# Designing a minibinder against phosphate propanoyltransferase

The target is phosphate propanoyltransferase from Eubacteriales.

Target sequence: MKNTTHVIISNRHIHLNREACDILFGKGYELTVKRPMAPPIFAANETVTLKGPKGEISGVRVLGPLRSYTQVEILRADNFVLGIEAPVRISGSKDLAPLTVIGPCGRIDFDSVAMVALRHIHFTPEQAAEYGLQKDQMVQVKVSGERQLIFGDVQVVFTDGMEEPMMHVDVEEANAASIHPMDIVEILPQE

Starting binder, the first parent sequence: MVKGVLEYILSLDNDNPDEYFDELYYLAYEYYRKYRGNPKAAAEIREEFAELLDELYEYFASQ

Backbone model:
Amino acid sequence: MKNTTHVIISNRHIHLNREACDILFGKGYELTVKRPMAPPIFAANETVTLKGPKGEISGVRVLGPLRSYTQVEILRADNFVLGIEAPVRISGSKDLAPLTVIGPCGRIDFDSVAMVALRHIHFTPEQAAEYGLQKDQMVQVKVSGERQLIFGDVQVVFTDGMEEPMMHVDVEEANAASIHPMDIVEILPQE
Amino acid sequence: MVKGVLEYILSLDNDNPDEYFDELYYLAYEYYRKYRGNPKAAAEIREEFAELLDELYEYFASQ
């Protein structure tokens, strides 16, 4: 069974649906590609400002293409800047934290939009079978090196079109384990 | 294989260090993906970007 994956580091970002993109950037606005990421995902040139009760964070990257929902992913420490309590969740979850999102053409006061992303590994179903892993299974991941660490509660996520498995961590998680981009890490069974 | 990447990143005229690190993360994936069909080149890309990340940290620590 295969047991290694590369890992990418993600900072705070936002995914937009059509309605949110129209309000924030103008009706019919099409996001522009700054950098491709795991297909079909890309980092857009566009950014937004996040505004909470206690403060703002500007220059927050939009990831495209548009999705069926809008979702803000923040770092855990961003809660203090914004004055919110974003829960740790998987993509597409409900009951997220409220937050205002500001674009050049408008703003939206969301009742439920902000979360801290649960660390996860993207697999195609075929790749996951080669690893002996199931959809939504929780695993551990060992990061070797100067700040050796084992992450628990790493979710297996099925994603079509992956060229290879890819783990996603945020900047805070990467710093805790001294991860460099595209490092190779070891998947372990969760107890 | 990553000649000029650090110079490009440091040329970003931005007050927020996060923008420099995010650009490095995006480029690391882009370069890795371009060479993933060649395991030796892909490994070299990873090692070079690890060194670039360390250099970027050192740059900001010296500011």

Every structure and outcome here is computed, with nothing measured in a laboratory.

## 1. p.Leu27Gly/p.Arg33Val/p.Arg36Glu

What happens when two side chains in binder helix 2 shrink and a charge in the following loop is reversed?

Result: The modelled interface deteriorates sharply. Binder Arg33 and Arg36 form salt bridges to target Glu163, with Arg36 also reaching Glu164, whereas Val33 and Glu36 make no lasting contact. Gly27 gives up most of leucine's packing against target Arg35. Lost charge pairing probably contributes.

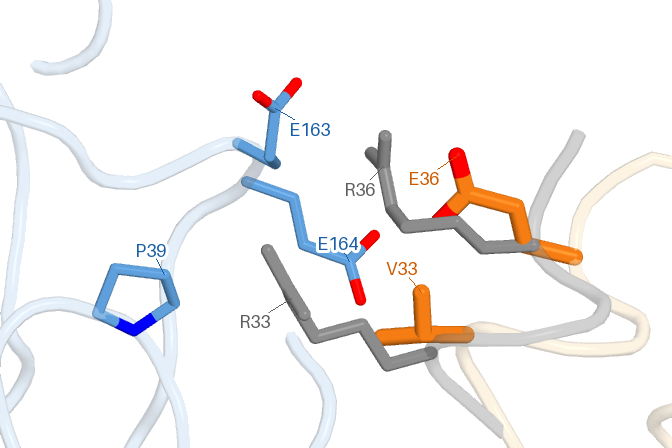
Replacements p.Arg33Val/p.Arg36Glu, with old side chains gray, new ones orange, and target Pro39, Glu163 and Glu164 blue. Dashes in these pictures mark polar contacts in a single prediction; a bond that most other predictions lack is treated as absent in the text.

## 2. p.Tyr26Trp/p.Arg36Met

How does a larger ring in helix 2 fare alongside a neutral loop residue?

Result: This mutant is expected to be a weaker binder. Trp26 keeps tyrosine's contacts with target Met37 and Ala43 but trades Arg35 for Leu63. Binder Met36 still lies against target Glu163 and Glu164, without the charge to form arginine's salt bridges.

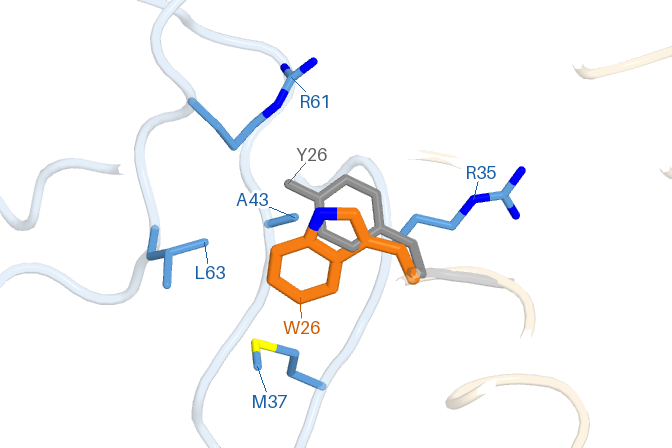
Replacement p.Tyr26Trp with target Arg35, Met37, Ala43 and Leu63.

## 3. p.Leu24Phe/p.Leu53Trp

What if leucines in helices 2 and 3 become aromatic?

Result: The predicted effect is negative. Phe24 rests on target Pro181, which leucine only grazes, and Trp53 keeps the contact with target His180. However, binder Tyr25 leaves Pro181 and binder Glu19 loses target Arg61. Despite some new packing elsewhere, the added bulk may disturb the fit.

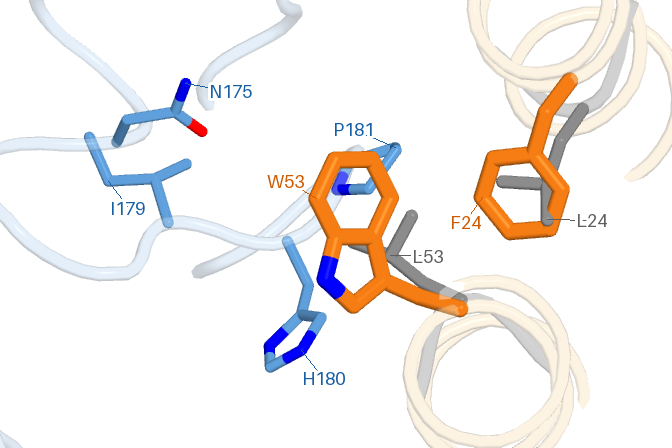
Replacements p.Leu24Phe/p.Leu53Trp with target His180 and Pro181.

## 4. p.Leu24Ile/p.Arg36Gln

What comes of a leucine isomer in helix 2 and an amide in the loop?

Result: The pair is expected to hurt badly. Ile24, like leucine, just brushes target Pro181. Gln36 hydrogen-bonds to target Glu163 but lacks arginine's salt bridges to Glu163 and Glu164, suggesting that polarity is no substitute for charge here.

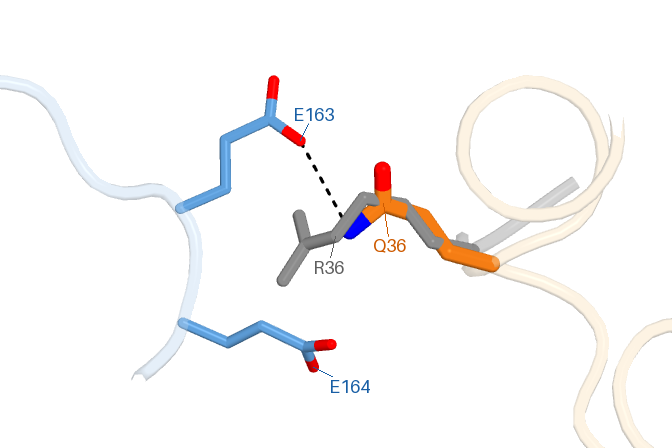
Replacement p.Arg36Gln with target Glu163 and Glu164.

## 5. p.Glu7Lys/p.Glu19Asp/p.Glu30Lys

What if two binder glutamates turn positive and a third shortens?

Result: The combination is predicted to be harmful. Position 7, in helix 1, has no stable contact either way. In helix 2, Asp19 keeps the salt bridge to target Arg61, but Lys30 loses the one to target Arg35, where like charges may repel. Binder Glu23 also parts from target Lys34.

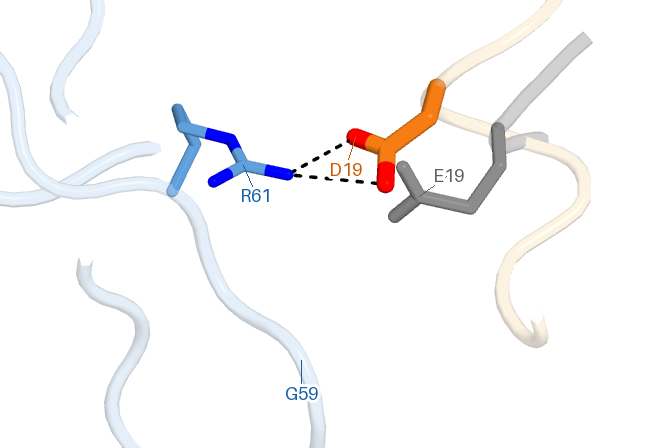
Replacement p.Glu19Asp with target Gly59 and Arg61.

## 6. p.Glu19Arg/p.Tyr29Arg/p.Tyr32His

How does helix 2 respond to two new arginines and a histidine?

Result: A much weaker binder is expected, and its placement is too uncertain to assign contacts. In the parent sequence, Glu19 pairs with target Arg61, Tyr29 touches target Met37, Ala38 and Met182, and Tyr32 meets target His6, Glu164 and Met182. Arginine plausibly suits neither a positive partner nor a hydrophobic patch.

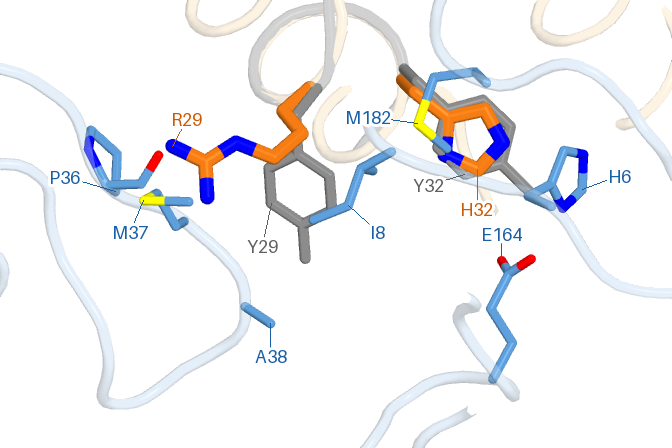
Replacements p.Tyr29Arg/p.Tyr32His, overlaid on the parent's pose, with target His6, Met37, Glu164 and Met182.

## 7. p.Leu24Asn/p.Ala50Leu

What if helix 2 loses a leucine and helix 3 gains one?

Result: The predicted effect is strongly negative, with no reliable binding arrangement. Binder Ala50 sits against target His180, where leucine may not fit. Binder Leu24 hardly reaches the target, so asparagine might instead unsettle the binder's own fold.

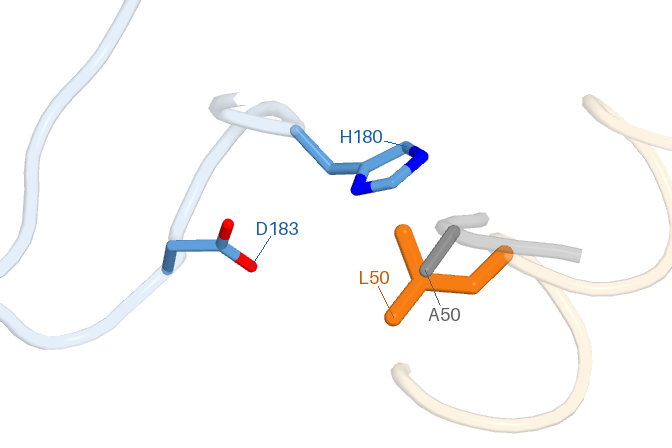
Replacement p.Ala50Leu with target His180 and Asp183.

## 8. p.Asp22Arg/p.Glu23Met/p.Arg46Phe

What follows from reversing one charge and removing two across helices 2 and 3?

Result: The modelled interface deteriorates severely, leaving the new contacts unknown. Originally, Asp22 hydrogen-bonds to target Asn11, Glu23 pairs with target Lys34 and Arg35, and Arg46 hydrogen-bonds to target His6 while lying over Met182 and Ile184. Disrupting any of these could contribute.

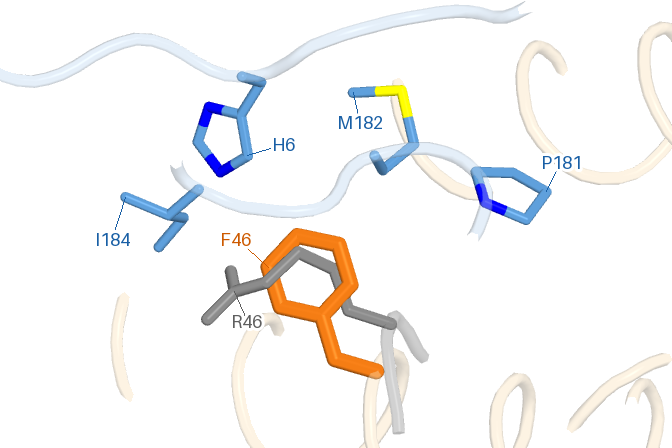
Replacement p.Arg46Phe, overlaid on the parent's pose, with target His6, Met182 and Ile184.

## 9. p.Glu23Leu/p.Tyr29Phe

How does a more hydrophobic helix 2 perform?

Result: It is predicted to be very harmful, and the mutant cannot be placed reliably. Leucine cannot reproduce Glu23's salt bridges to target Lys34 and Arg35. Phe29 lacks only the hydroxyl of the ring that meets target Met37 and Met182, but its share of the effect is unknown.

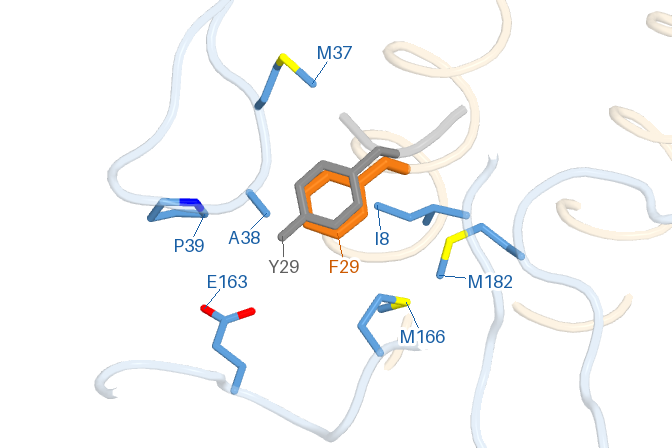
Replacement p.Tyr29Phe with target Met37, Ala38 and Met182.

## 10. p.Asn16Ser/p.Glu47Lys

What do a smaller loop residue and a charge reversal in helix 3 do?

Result: They are predicted to be harmless but bring no gain, so the parent sequence remains the starting design. Neither position steadily engages the target, before or after. Binder Glu19 loses its salt bridge to target Arg61 at no apparent cost.

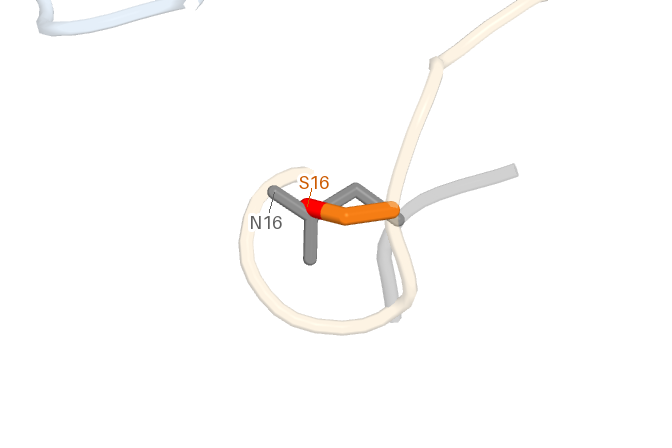
Replacement p.Asn16Ser, with no target residue near enough to draw.

## 11. p.Tyr26Glu/p.Arg33Asn/p.Arg36Thr

What if a helix 2 ring becomes an acid and two arginines become small and polar?

Result: This is expected to hurt greatly, and no trustworthy pose emerges. The replacements remove the ring covering target Arg35, Met37 and Ala43, along with both positive charges facing target Glu163. The outcome is consistent with the earlier losses of binder Arg36.

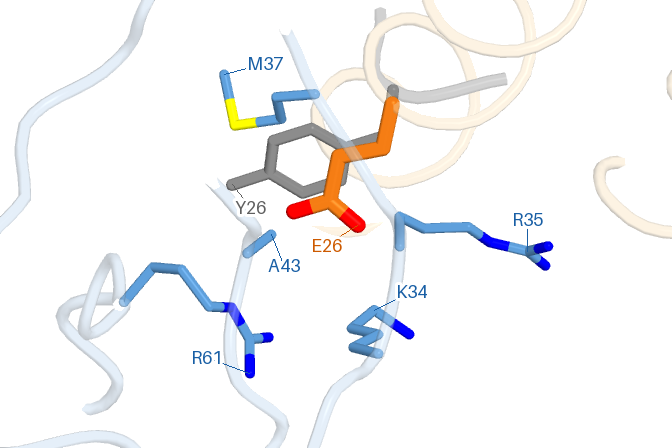
Replacement p.Tyr26Glu, overlaid on the parent's pose, with target Arg35, Met37 and Ala43.

## 12. p.Asp18Ser/p.Ala50Met

How do serine in helix 2 and methionine in helix 3 fare?

Result: The mutant is expected to be a far weaker binder, with uncertain placement. Serine cannot form Asp18's salt bridge to target Arg12. Met50, like Leu50 earlier, may crowd target His180, though neither is tested alone.

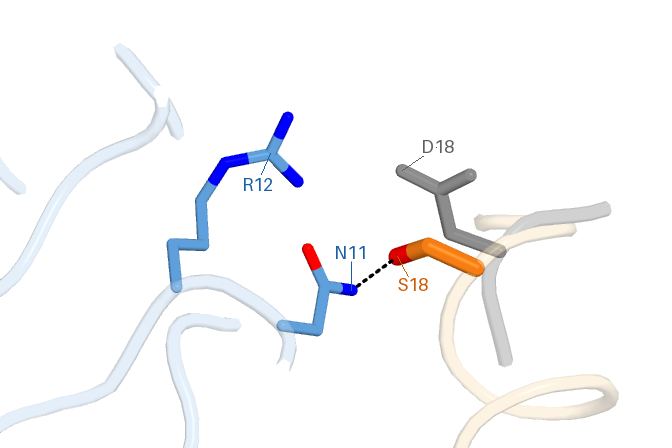
Replacement p.Asp18Ser with target Asn11 and Arg12.

## 13. p.Glu23His/p.Leu53Met

What if a helix 2 acid becomes histidine while a helix 3 side chain grows more flexible?

Result: The modelled interface deteriorates. His23 touches target Lys34 but forfeits glutamate's salt bridges to Lys34 and Arg35. Met53 contacts target His180 as leucine does, making the lost charge the likelier cause.

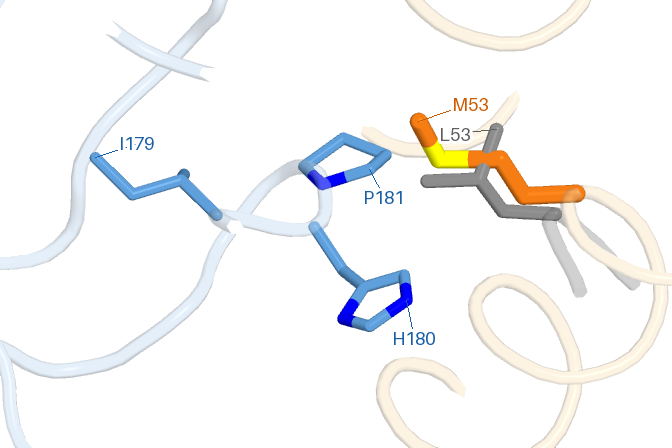
Replacement p.Leu53Met with target Ile179, His180 and Pro181.

## 14. p.Glu19Asp/p.Tyr57His

What is the effect of a shorter acid in helix 2 and a smaller ring in helix 3?

Result: The predicted effect is neutral, and the parent sequence stays. Asp19 still pairs with target Arg61. His57 drops tyrosine's hydrogen bond to target Asn175, which therefore seems dispensable.

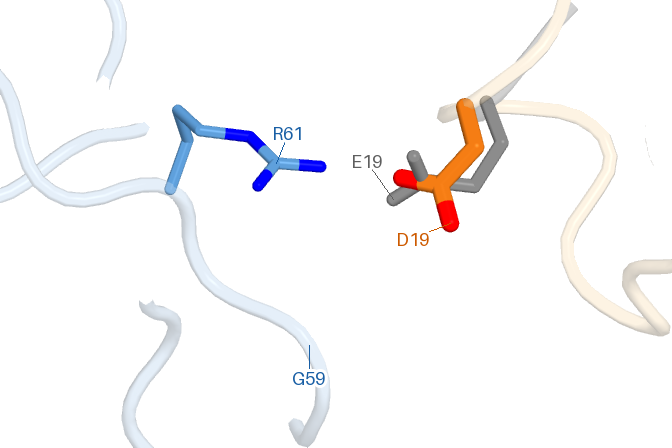
Replacement p.Glu19Asp with target Gly59 and Arg61.

## 15. p.Tyr25Gln/p.Leu53His

What happens when helices 2 and 3 each take a more polar residue?

Result: The modelled interface improves, and this mutant becomes the parent sequence. Gln25 retains tyrosine's packing against target Ile9 and Pro181, adds Ile8, and hydrogen-bonds to the Ile9 backbone. Its amide is a natural partner for an exposed strand edge. His53 keeps leucine's contact with target His180 and adds Pro181. Binder Glu19 also gains salt bridges to target Lys34 and Arg35, while Asp18 takes over from Asp22 at target Asn11. Either replacement, or both, could be responsible.

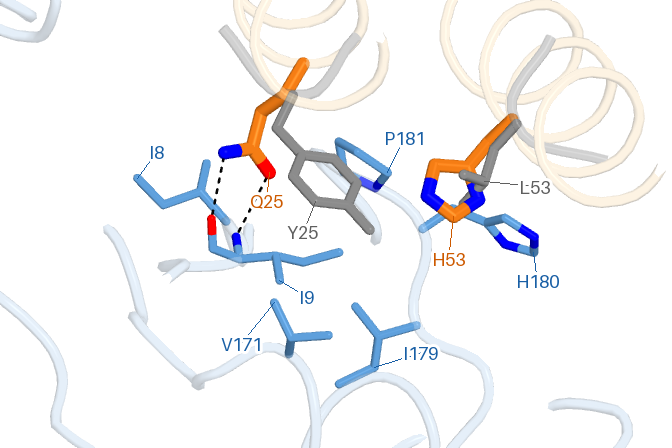
Replacements p.Tyr25Gln/p.Leu53His with target Ile8, Ile9, His180 and Pro181.

## 16. p.Ile9Val/p.Glu19Asp/p.Tyr57Lys

What if side chains in helices 1 and 2 shorten and helix 3 gains a lysine?

Result: A stronger binder is expected, so all three replacements join the parent sequence. Binder position 9 has no regular contact either way. Asp19 keeps target Arg61 but releases Lys34 and Arg35, which gain binder Asn14 and Asp22, respectively, as partners. Lys57 only skims target Asn175, losing the hydrogen bond. These exchanges do not clearly explain the gain.

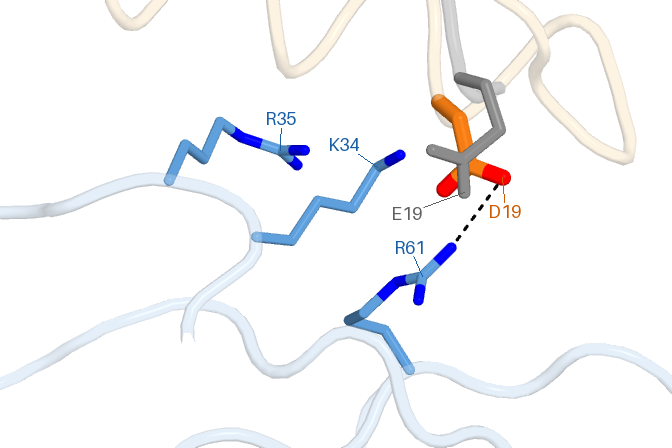
Replacement p.Glu19Asp with target Lys34, Arg35 and Arg61.

## 17. p.Glu23Trp/p.Gln25Tyr/p.Tyr29Trp

How does helix 2 fare with two tryptophans and Tyr25 restored?

Result: The set is predicted to be highly harmful. Trp23 lies against target Arg35 without glutamate's salt bridge, and Tyr25 loses target Ile8 and the Ile9 backbone bond. Trp29 keeps target Met182 but exchanges Met166 for Met37 and Ala38. Binder Asp54 also loses its hydrogen bond to target His180. Aromatic packing apparently cannot make up for these polar interactions.

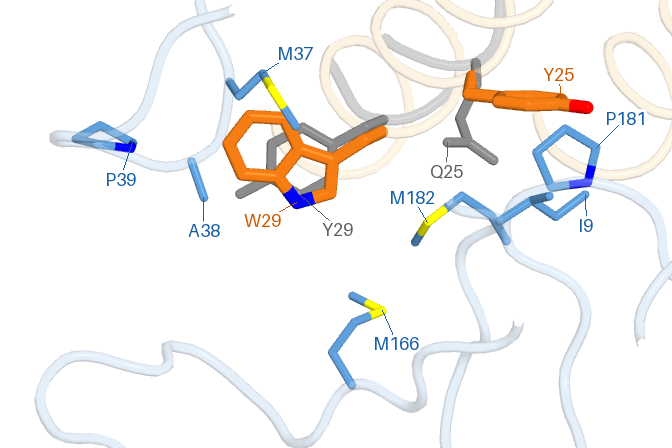
Replacements p.Gln25Tyr/p.Tyr29Trp with target Ile9, Met37, Met166 and Met182.

## 18. p.Asp18Lys/p.Arg46Pro/p.Lys57Tyr

What if a helix 2 acid turns basic while helix 3 takes a proline and regains Tyr57?

Result: The modelled interface deteriorates greatly. Lys18 hydrogen-bonds to the target Gly59 backbone but puts a positive charge beside target Arg12, aspartate's salt-bridge partner. Pro46 keeps target Met182, loses Ile184 and may distort its helix. Tyr57 does not recover its bond to target Asn175.

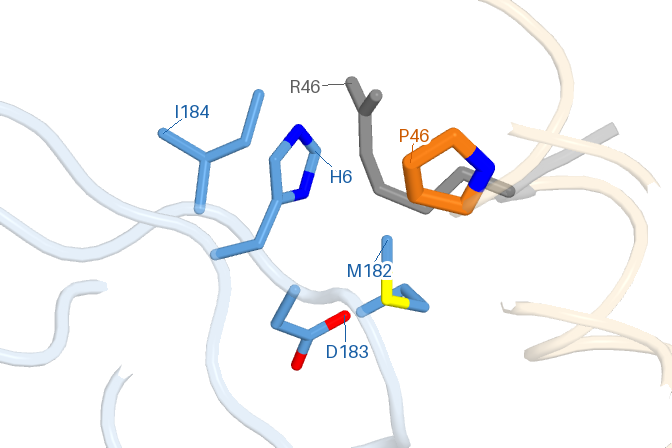
Replacement p.Arg46Pro with target His6, Met182 and Ile184.

## What the predictions favor

The best design overall is mutant 16, carrying p.Ile9Val/p.Glu19Asp/p.Tyr25Gln/p.Leu53His/p.Tyr57Lys. Its interface is confidently modelled, and it is expected to be a stronger binder than the starting design.

Final sequence: MVKGVLEYVLSLDNDNPDDYFDELQYLAYEYYRKYRGNPKAAAEIREEFAELHDELKEYFASQ

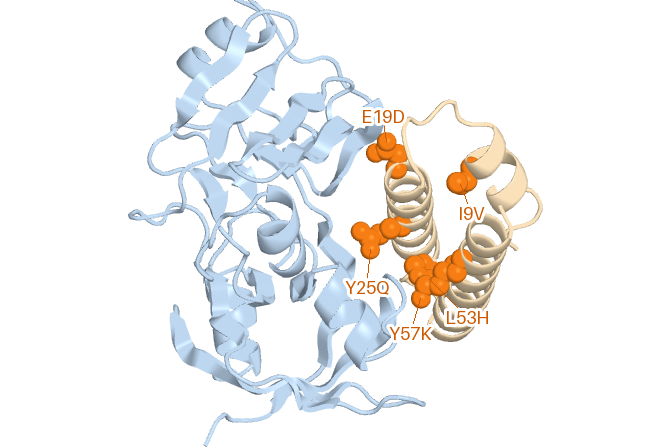
The final complex, with the target pale blue, the binder pale orange, and side chains that differ from the start as orange spheres.

Every mutant combines replacements, so preferences at single positions are inferences. The predictions favor matching charges along binder helix 2. At one end, Asp18, Asp19, Asp22 and Glu23 face target Arg12, Arg61 and Arg35. At the other, binder Arg33 and the loop's Arg36 face target Glu163.

Between these ends, they favor Gln25 against the target Ile9 backbone, Tyr26 over target Arg35, and Tyr29 and Tyr32 around target Met182. In helix 3, they favor the long Arg46 across target Met182 and Ile184, with small Ala50 and polar His53 and Asp54 beside target His180. Binder positions 16, 47 and 57 appear tolerant.

The predictions argue against removing or reversing the binder's charges at 18, 23, 33 and 36, enlarging Ala50, adding tryptophans at the interface, or placing proline inside helix 3.